User: A leucine sits on a helix of my target, with histidines and glutamates nearby. The protein is the ribonuclease P protein component from Lachnospiraceae, and the binder is an antibody Fv.

Target: MKNKDFQIIYKEGKSYANKYLVMYIRENNTDHNRLGISVSKKVGNSIVRHRLTRLIRESYRLQEEHFKRGLDIVVIAKNSAKGKSYHDIESALLHLGSLHEIIE

Starting Fv: VH: QVQLQQPGAELVKPGASVKLSCKASGYTSIFVLTHWVKQRPGRGLEWIGRINTYFGRTAYNEKFKSKATLTVDKPSSTAYMALSSLTSADSAVYYCARTDLGYGKYSIYWGQGTTLTVSS VL: QAVVTQESALTTSPGETVTLTCRSSTGAAIRVSRGNWVQEKPDHLFTGLIGGRGRRFPGVPARFSGSLIGDKAALTITGGQTEDEAIYFCALRYNRRWVFGGGTKLTVL

This is the structural model for those sequences.
Amino acid sequence: MKNKDFQIIYKEGKSYANKYLVMYIRENNTDHNRLGISVSKKVGNSIVRHRLTRLIRESYRLQEEHFKRGLDIVVIAKNSAKGKSYHDIESALLHLGSLHEIIE
Amino acid sequence: QVQLQQPGAELVKPGASVKLSCKASGYTSIFVLTHWVKQRPGRGLEWIGRINTYFGRTAYNEKFKSKATLTVDKPSSTAYMALSSLTSADSAVYYCARTDLGYGKYSIYWGQGTTLTVSS
Amino acid sequence: QAVVTQESALTTSPGETVTLTCRSSTGAAIRVSRGNWVQEKPDHLFTGLIGGRGRRFPGVPARFSGSLIGDKAALTITGGQTEDEAIYFCALRYNRRWVFGGGTKLTVL
Repeated sequence: MKNKDFQIIYKEGKSYANKYLVMYIRENNTDHNRLGISVSKKVGNSIVRHRLTRLIRESYRLQEEHFKRGLDIVVIAKNSAKGKSYHDIESALLHLGSLHEIIE
Repeated sequence: QVQLQQPGAELVKPGASVKLSCKASGYTSIFVLTHWVKQRPGRGLEWIGRINTYFGRTAYNEKFKSKATLTVDKPSSTAYMALSSLTSADSAVYYCARTDLGYGKYSIYWGQGTTLTVSS
Repeated sequence: QAVVTQESALTTSPGETVTLTCRSSTGAAIRVSRGNWVQEKPDHLFTGLIGGRGRRFPGVPARFSGSLIGDKAALTITGGQTEDEAIYFCALRYNRRWVFGGGTKLTVL
């Protein structure tokens, strides 16, 4: 997703947060989903940010088939996500999917 | 392996209420939806509703909104369906079905059903 | 509300391929919803077979497959076996609700 896509979803999308992640969603009028991931430099160095990005992307990839279709989704890692396991990140992602009622 | 335990049978009188249970064992998933389904002979399956175990948030088939109440007890991993103002039309087999997510998996499990007989 | 329609009964023989279909009165629902297939064997034994987008649940034999054929969801049993004699229900998801078809009684002779 491009920066303009992020700005649109932040402005118009519905959001929920938990301890580790924030998730924005917006309908995109297609039959597929798009994922954007944002990890602020405040969370850590490039090694920390790449790790968190990989954990979020991998948990989304494995669970995505159970999500409602036609969504633009942005996931933002909070400082508290630093150092958390794959299981913690997957749990946080699914929790937000449940809050948004997009788990099917 | 996740198993869903339901009582085999319940016998109740018209006008009474009943609370059917669905206890999960072997459960390790982070996210669970519990669905409830009614089966009467010759009438197929009717979806009653579902409950999200994280938030207790429910969704009901409109036909059952005044009949059924779904709850969950997280410590015991038990979902409940209360049926009120019972009539002979409520005599049926009632199933719970649970979806489990996590560890890159998606699974659905069915209980063996509770046969509810409403008789005077 | 949406009505989900299935064949009431089908007959097949061991080794043959049979296809069960599932149609929604709101035809668009098949394109965007998730057709699910559930098998019922005697004594209320329910087994999930096919989830959204035609994916088999873990442990389900490879002879079962889910697909879309035009405006219908389809369950195909390739090389059917005698133990496949059962009732098969189609379930569609609408607005976070399940709507079941009436079930297809499959006889294997």

Reply: All structures and outcomes here are computed, not measured. That leucine is L94. Numbering runs sequentially along each chain; binder residues carry VH or VL, and the rest are the target's.

User: VH Y103, in CDR-H3, packs against and hydrogen-bonds to H87, and makes a backbone hydrogen bond with E90. How does Y103→T affect binding?

Reply: Negatively, the model predicts, so the starting design remains the current lead. No reliable pose emerges. Threonine may forfeit the ring's contacts while its branching constrains the loop.

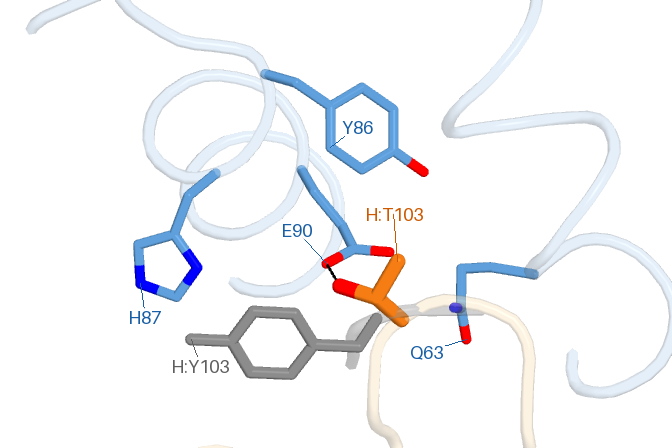
VH Y103→T near target H87 and E90, with the old side chain gray, the new one orange and target residues blue. In every panel, a dashed line is a polar contact in that particular model; the description keeps to bonds found in a majority of the models.

User: VH L101 rests against H66, L94 and I103. Does the L101→E variant bind more or less avidly?

Reply: Less avidly, by prediction. Its pose is uncertain, but burying a charge against this largely nonpolar patch is probably costly.

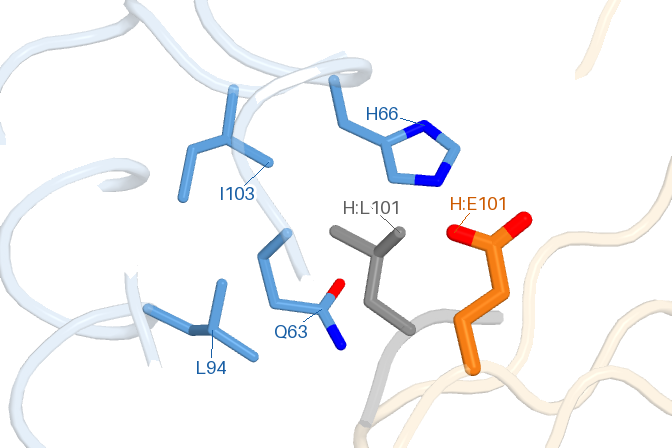
VH L101→E with target H66, L94 and I103.

User: VH N52 hydrogen-bonds to S98, and VH Y103 meets H87 and E90. Do N52→L and Y103→G together disrupt association?

Reply: No, predicted association is promoted, and this becomes the current lead. VH L52 grazes S98 and I103, while VH G103 keeps only the backbone bond to E90. The pose shifts, bringing VH F31 onto S91 and VH F55 onto L94. The tyrosine is evidently dispensable here, though this round cannot divide the credit.

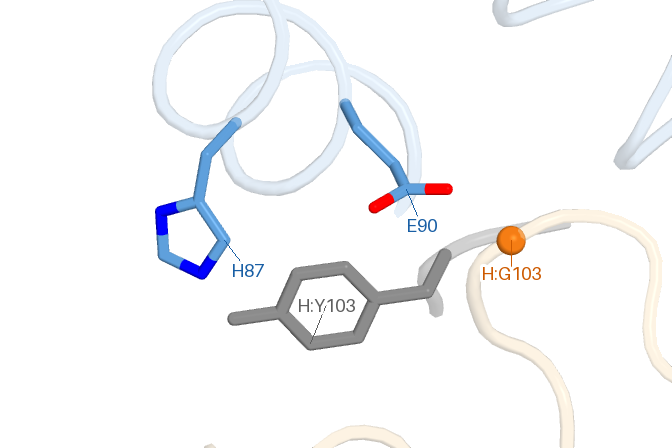
VH Y103→G beside target H87 and E90.

User: VL R53 hydrogen-bonds to the backbone of E64 and F67 and lies against E64, E65 and the like-charged R69. Would R53→S be worth keeping?

Reply: Not especially; predicted binding barely changes, so arginine stays. Serine hydrogen-bonds to E65, and relief from repulsion may offset the lost contacts.

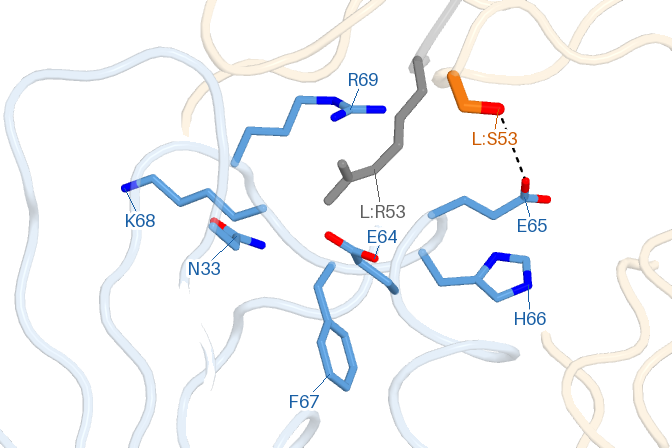
VL R53→S near target E64, E65, F67 and R69.

User: VH I30, in CDR-H1, only brushes H87. What does I30→T do to binding?

Reply: It improves it in the model, and joins the current lead. Threonine also only brushes H87, so contacts don't explain the gain.

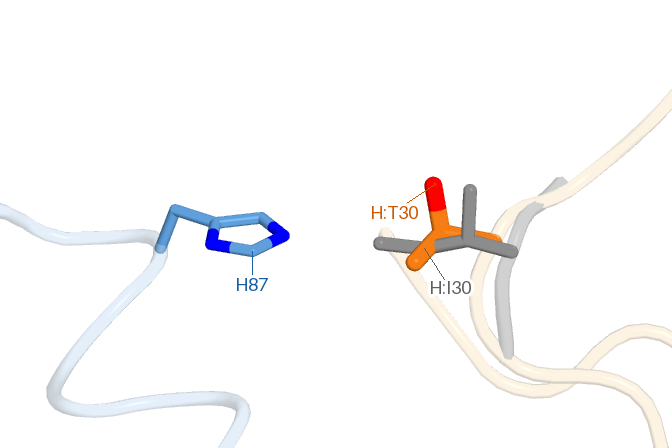
VH I30→T beside target H87.

User: VH F31 lies across H87, E90, S91 and L94. Is binding tighter or weaker with F31→R?

Reply: Weaker, as modelled. Arginine forms a salt bridge with E90 and hydrogen-bonds to H87, but no longer covers S91 or L94. Broad ring packing seems worth more than those polar bonds.

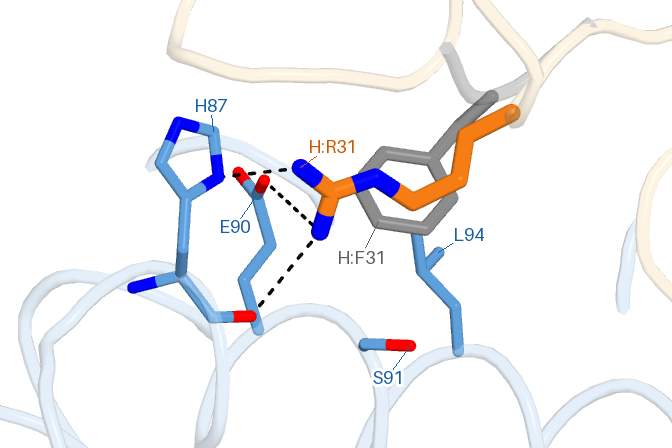
VH F31→R with target H87, E90, S91 and L94.

User: VH G102 makes glancing contact with Q63 and E90. Does G102→Y disrupt association?

Reply: Yes, severely, according to the prediction. No dependable pose results. The loop may need glycine's small size or backbone freedom here.

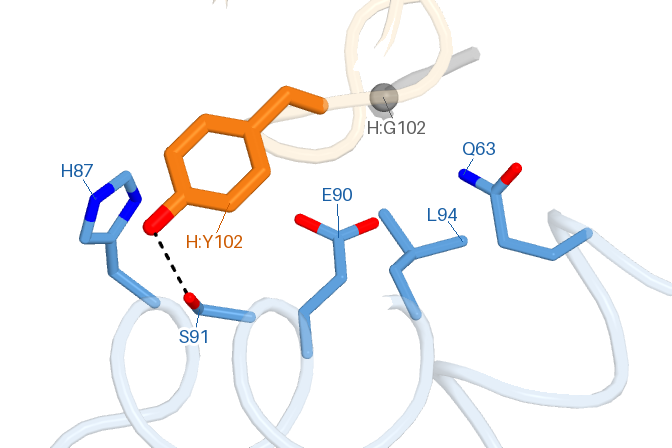
VH G102→Y near target Q63, E90 and L94.

User: VH L52, in CDR-H2, lightly touches S98 and I103. Should L52→K be adopted?

Reply: No, computed binding declines sharply. The model cannot place this variant with confidence; a charge may be unwelcome beside the nonpolar I103.

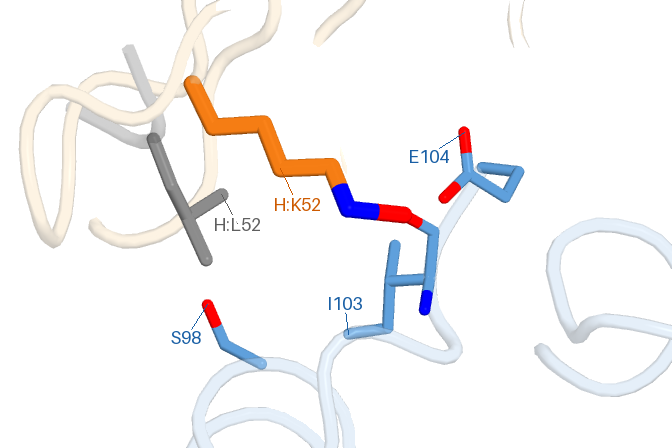
VH L52→K near target S98, I103 and E104.

User: VH F31 covers H87, E90, S91 and L94, while VH D100 skims H66. How is binding affected by F31→M with D100→N?

Reply: Negatively, in the prediction. VH M31 packs against L94 alone, VH N100 still skims H66, and VH L101 loses a backbone bond to Q63. Reduced coverage would fit the arginine result, but either mutation could be responsible.

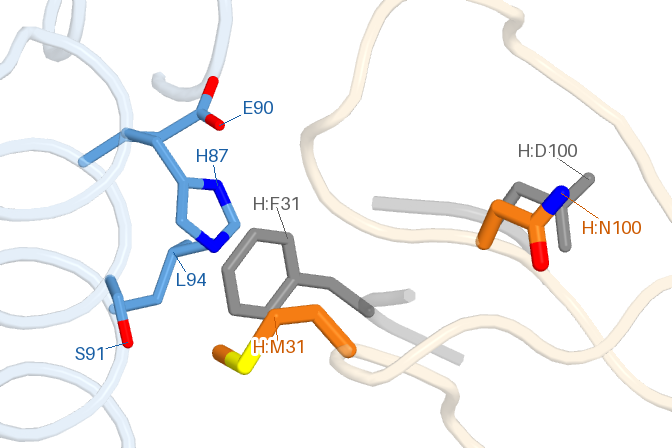
VH F31→M and D100→N, with target H87, E90, S91 and L94.

User: VH Y54 grazes H87 and S91. VL R96 forms a salt bridge with E101 and sits near the like-charged K14. With VH Y54→D and VL R96→K, is binding more or less avid?

Reply: About equally avid, by prediction, so neither is kept. In a shifted pose, VH D54 hydrogen-bonds to S98 and VL K96 moves to E104. VH F31 gains H95 but leaves H87, E90 and S91. Gains and losses may cancel.

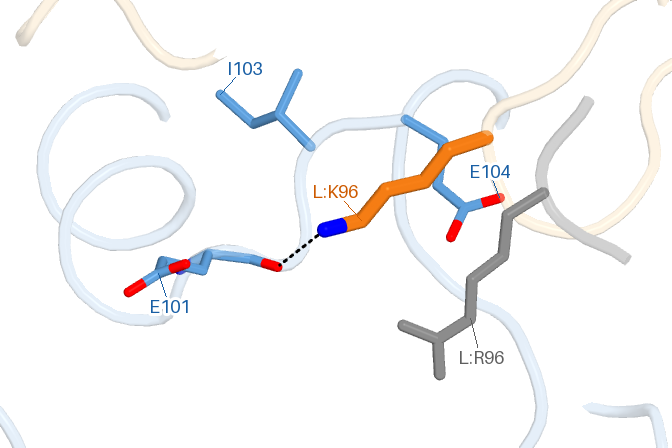
VL R96→K near target E101, I103 and E104, with the old binder laid onto the new pose.

User: VH Y106, in CDR-H3, leans on E65. Does Y106→S disrupt association?

Reply: No, association is expected to improve, and the current lead takes it. Serine hydrogen-bonds to E65 and H66. VH L101 gains packing on L94, and VH G102 replaces it as Q63's backbone partner. A small hydroxyl probably suits this polar spot and lets the loop settle.

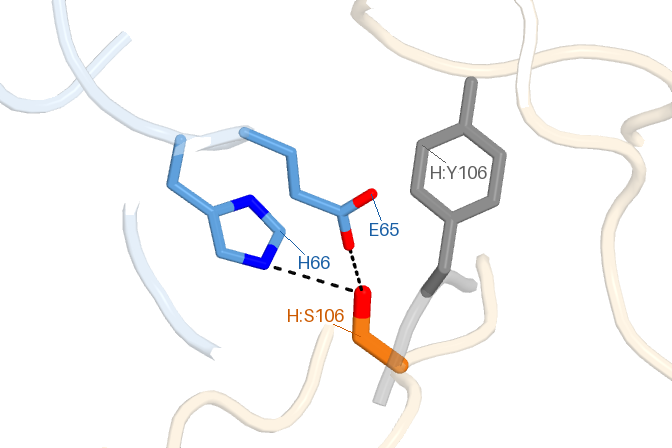
VH Y106→S with target E65 and H66.

User: VH F55 contacts H95 and S98. VL R53 lies against E64, E65 and R69, now with a salt bridge to E64. Are VH F55→Y and VL R53→H worth keeping?

Reply: No, predicted binding falls steeply. VH Y55 retains only H95, and VL H53 hardly reaches E65 and R69. Serine's earlier tolerance at VL 53 casts suspicion on the tyrosine, but the lead has since changed, and neither mutation is tested alone.

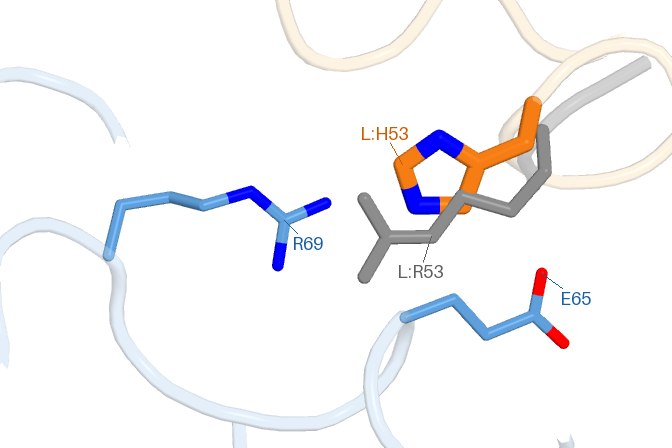
VL R53→H near target E65 and R69, with the old binder laid onto the new pose.

User: VH G102 now has that backbone bond to Q63. How does G102→Y affect binding in this setting?

Reply: Negatively again, though the predicted drop is smaller. Tyrosine only grazes Q63, and VH G103 loses its bond to E90. Bulk apparently keeps the loop's backbone from its partners.

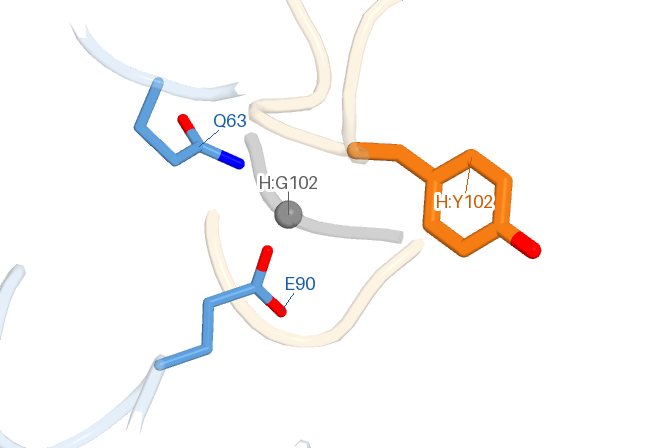
VH G102→Y with target Q63 and E90.

User: VH R57 forms a salt bridge with E101, and VH L101 sits on H66, L94 and I103. Does R57→D with L101→I bind more or less avidly?

Reply: Far less avidly, the model suggests. VH D57 trades the salt bridge for a hydrogen bond to H95, and VH I101 misses I103. The pose shifts, breaking the bonds from VH G102 to Q63 and VH S106 to H66. Charge reversal and altered shape could both contribute.

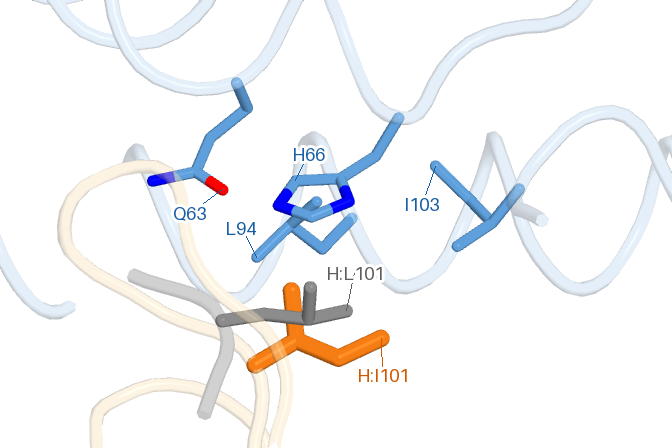
VH L101→I with target Q63, H66, L94 and I103.

User: VH L52 still just brushes S98 and I103. Does the reversion L52→N disrupt association?

Reply: Yes, predicted association suffers greatly. Asparagine makes the same faint contacts, without its original hydrogen bond, and VL R96 loses its salt bridge to E101. Local contacts hardly explain so large a drop, but together with lysine it suggests a nonpolar preference, and that leucine helped the earlier double mutation.

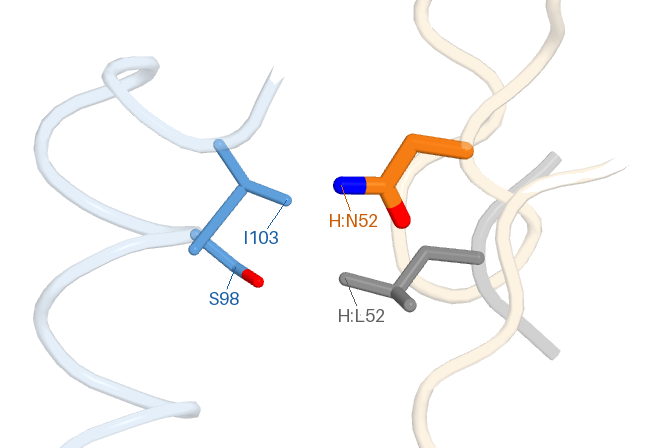
VH L52→N beside target S98 and I103.

User: VH T99, at the base of CDR-H3, scarcely touches H66. Would T99→I be worth keeping?

Reply: Yes, computed binding improves, making this the current lead. Isoleucine touches H66 just as lightly, but VH G104 gains a backbone bond to E90. The benefit may come indirectly, through loop shape.

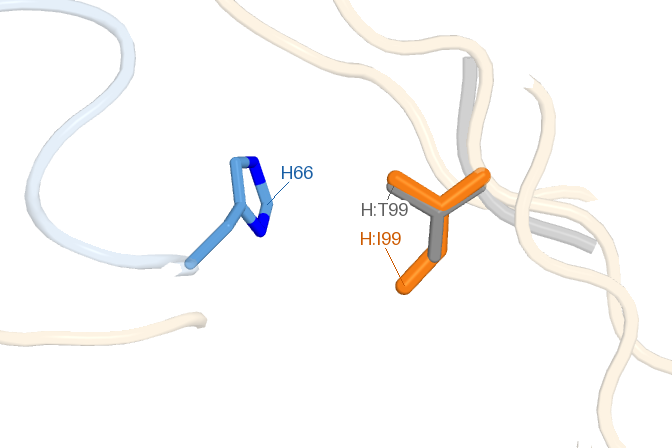
VH T99→I beside target H66.

User: Which design is best overall?

Reply: That one, with VH I30→T, N52→L, T99→I, Y103→G and Y106→S, and VL unchanged. It is predicted to bind far better than the start, with a confidently modelled interface.

Final Fv: VH: QVQLQQPGAELVKPGASVKLSCKASGYTSTFVLTHWVKQRPGRGLEWIGRILTYFGRTAYNEKFKSKATLTVDKPSSTAYMALSSLTSADSAVYYCARIDLGGGKSSIYWGQGTTLTVSS VL: QAVVTQESALTTSPGETVTLTCRSSTGAAIRVSRGNWVQEKPDHLFTGLIGGRGRRFPGVPARFSGSLIGDKAALTITGGQTEDEAIYFCALRYNRRWVFGGGTKLTVL

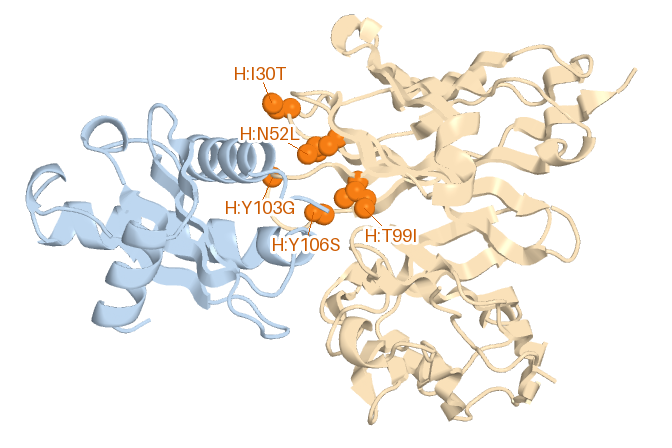
The final complex, target pale blue and binder pale orange, with side chains that differ from the start as orange spheres.

User: So what does this target want from a binder?

Reply: The predictions favor a nonpolar center: leucine at VH 101 against H66, L94 and I103, leucine at VH 52 beside I103, and phenylalanine at VH 31 over S91, L94 and H95. VH F55 extends this packing across H95, S98 and L99.

They also favor a CDR-H3 with little bulk after that leucine. Glycines at VH 102 to 104 offer their backbone to Q63 and E90, and serine at VH 106 bonds to H66. Threonine at VH 30 and isoleucine at VH 99 help with little direct contact.

Around the edge, arginines meet glutamates: VH R57 with E101, VL R53 with E64, VL R55 with E65 and VL R93 with E104, although VL 53 also tolerated serine.

The predictions argue against charge at VH 31, 52 or 101, asparagine at VH 52, and a large ring at VH 102 or 106. A new salt bridge is not expected to pay if it costs the central packing.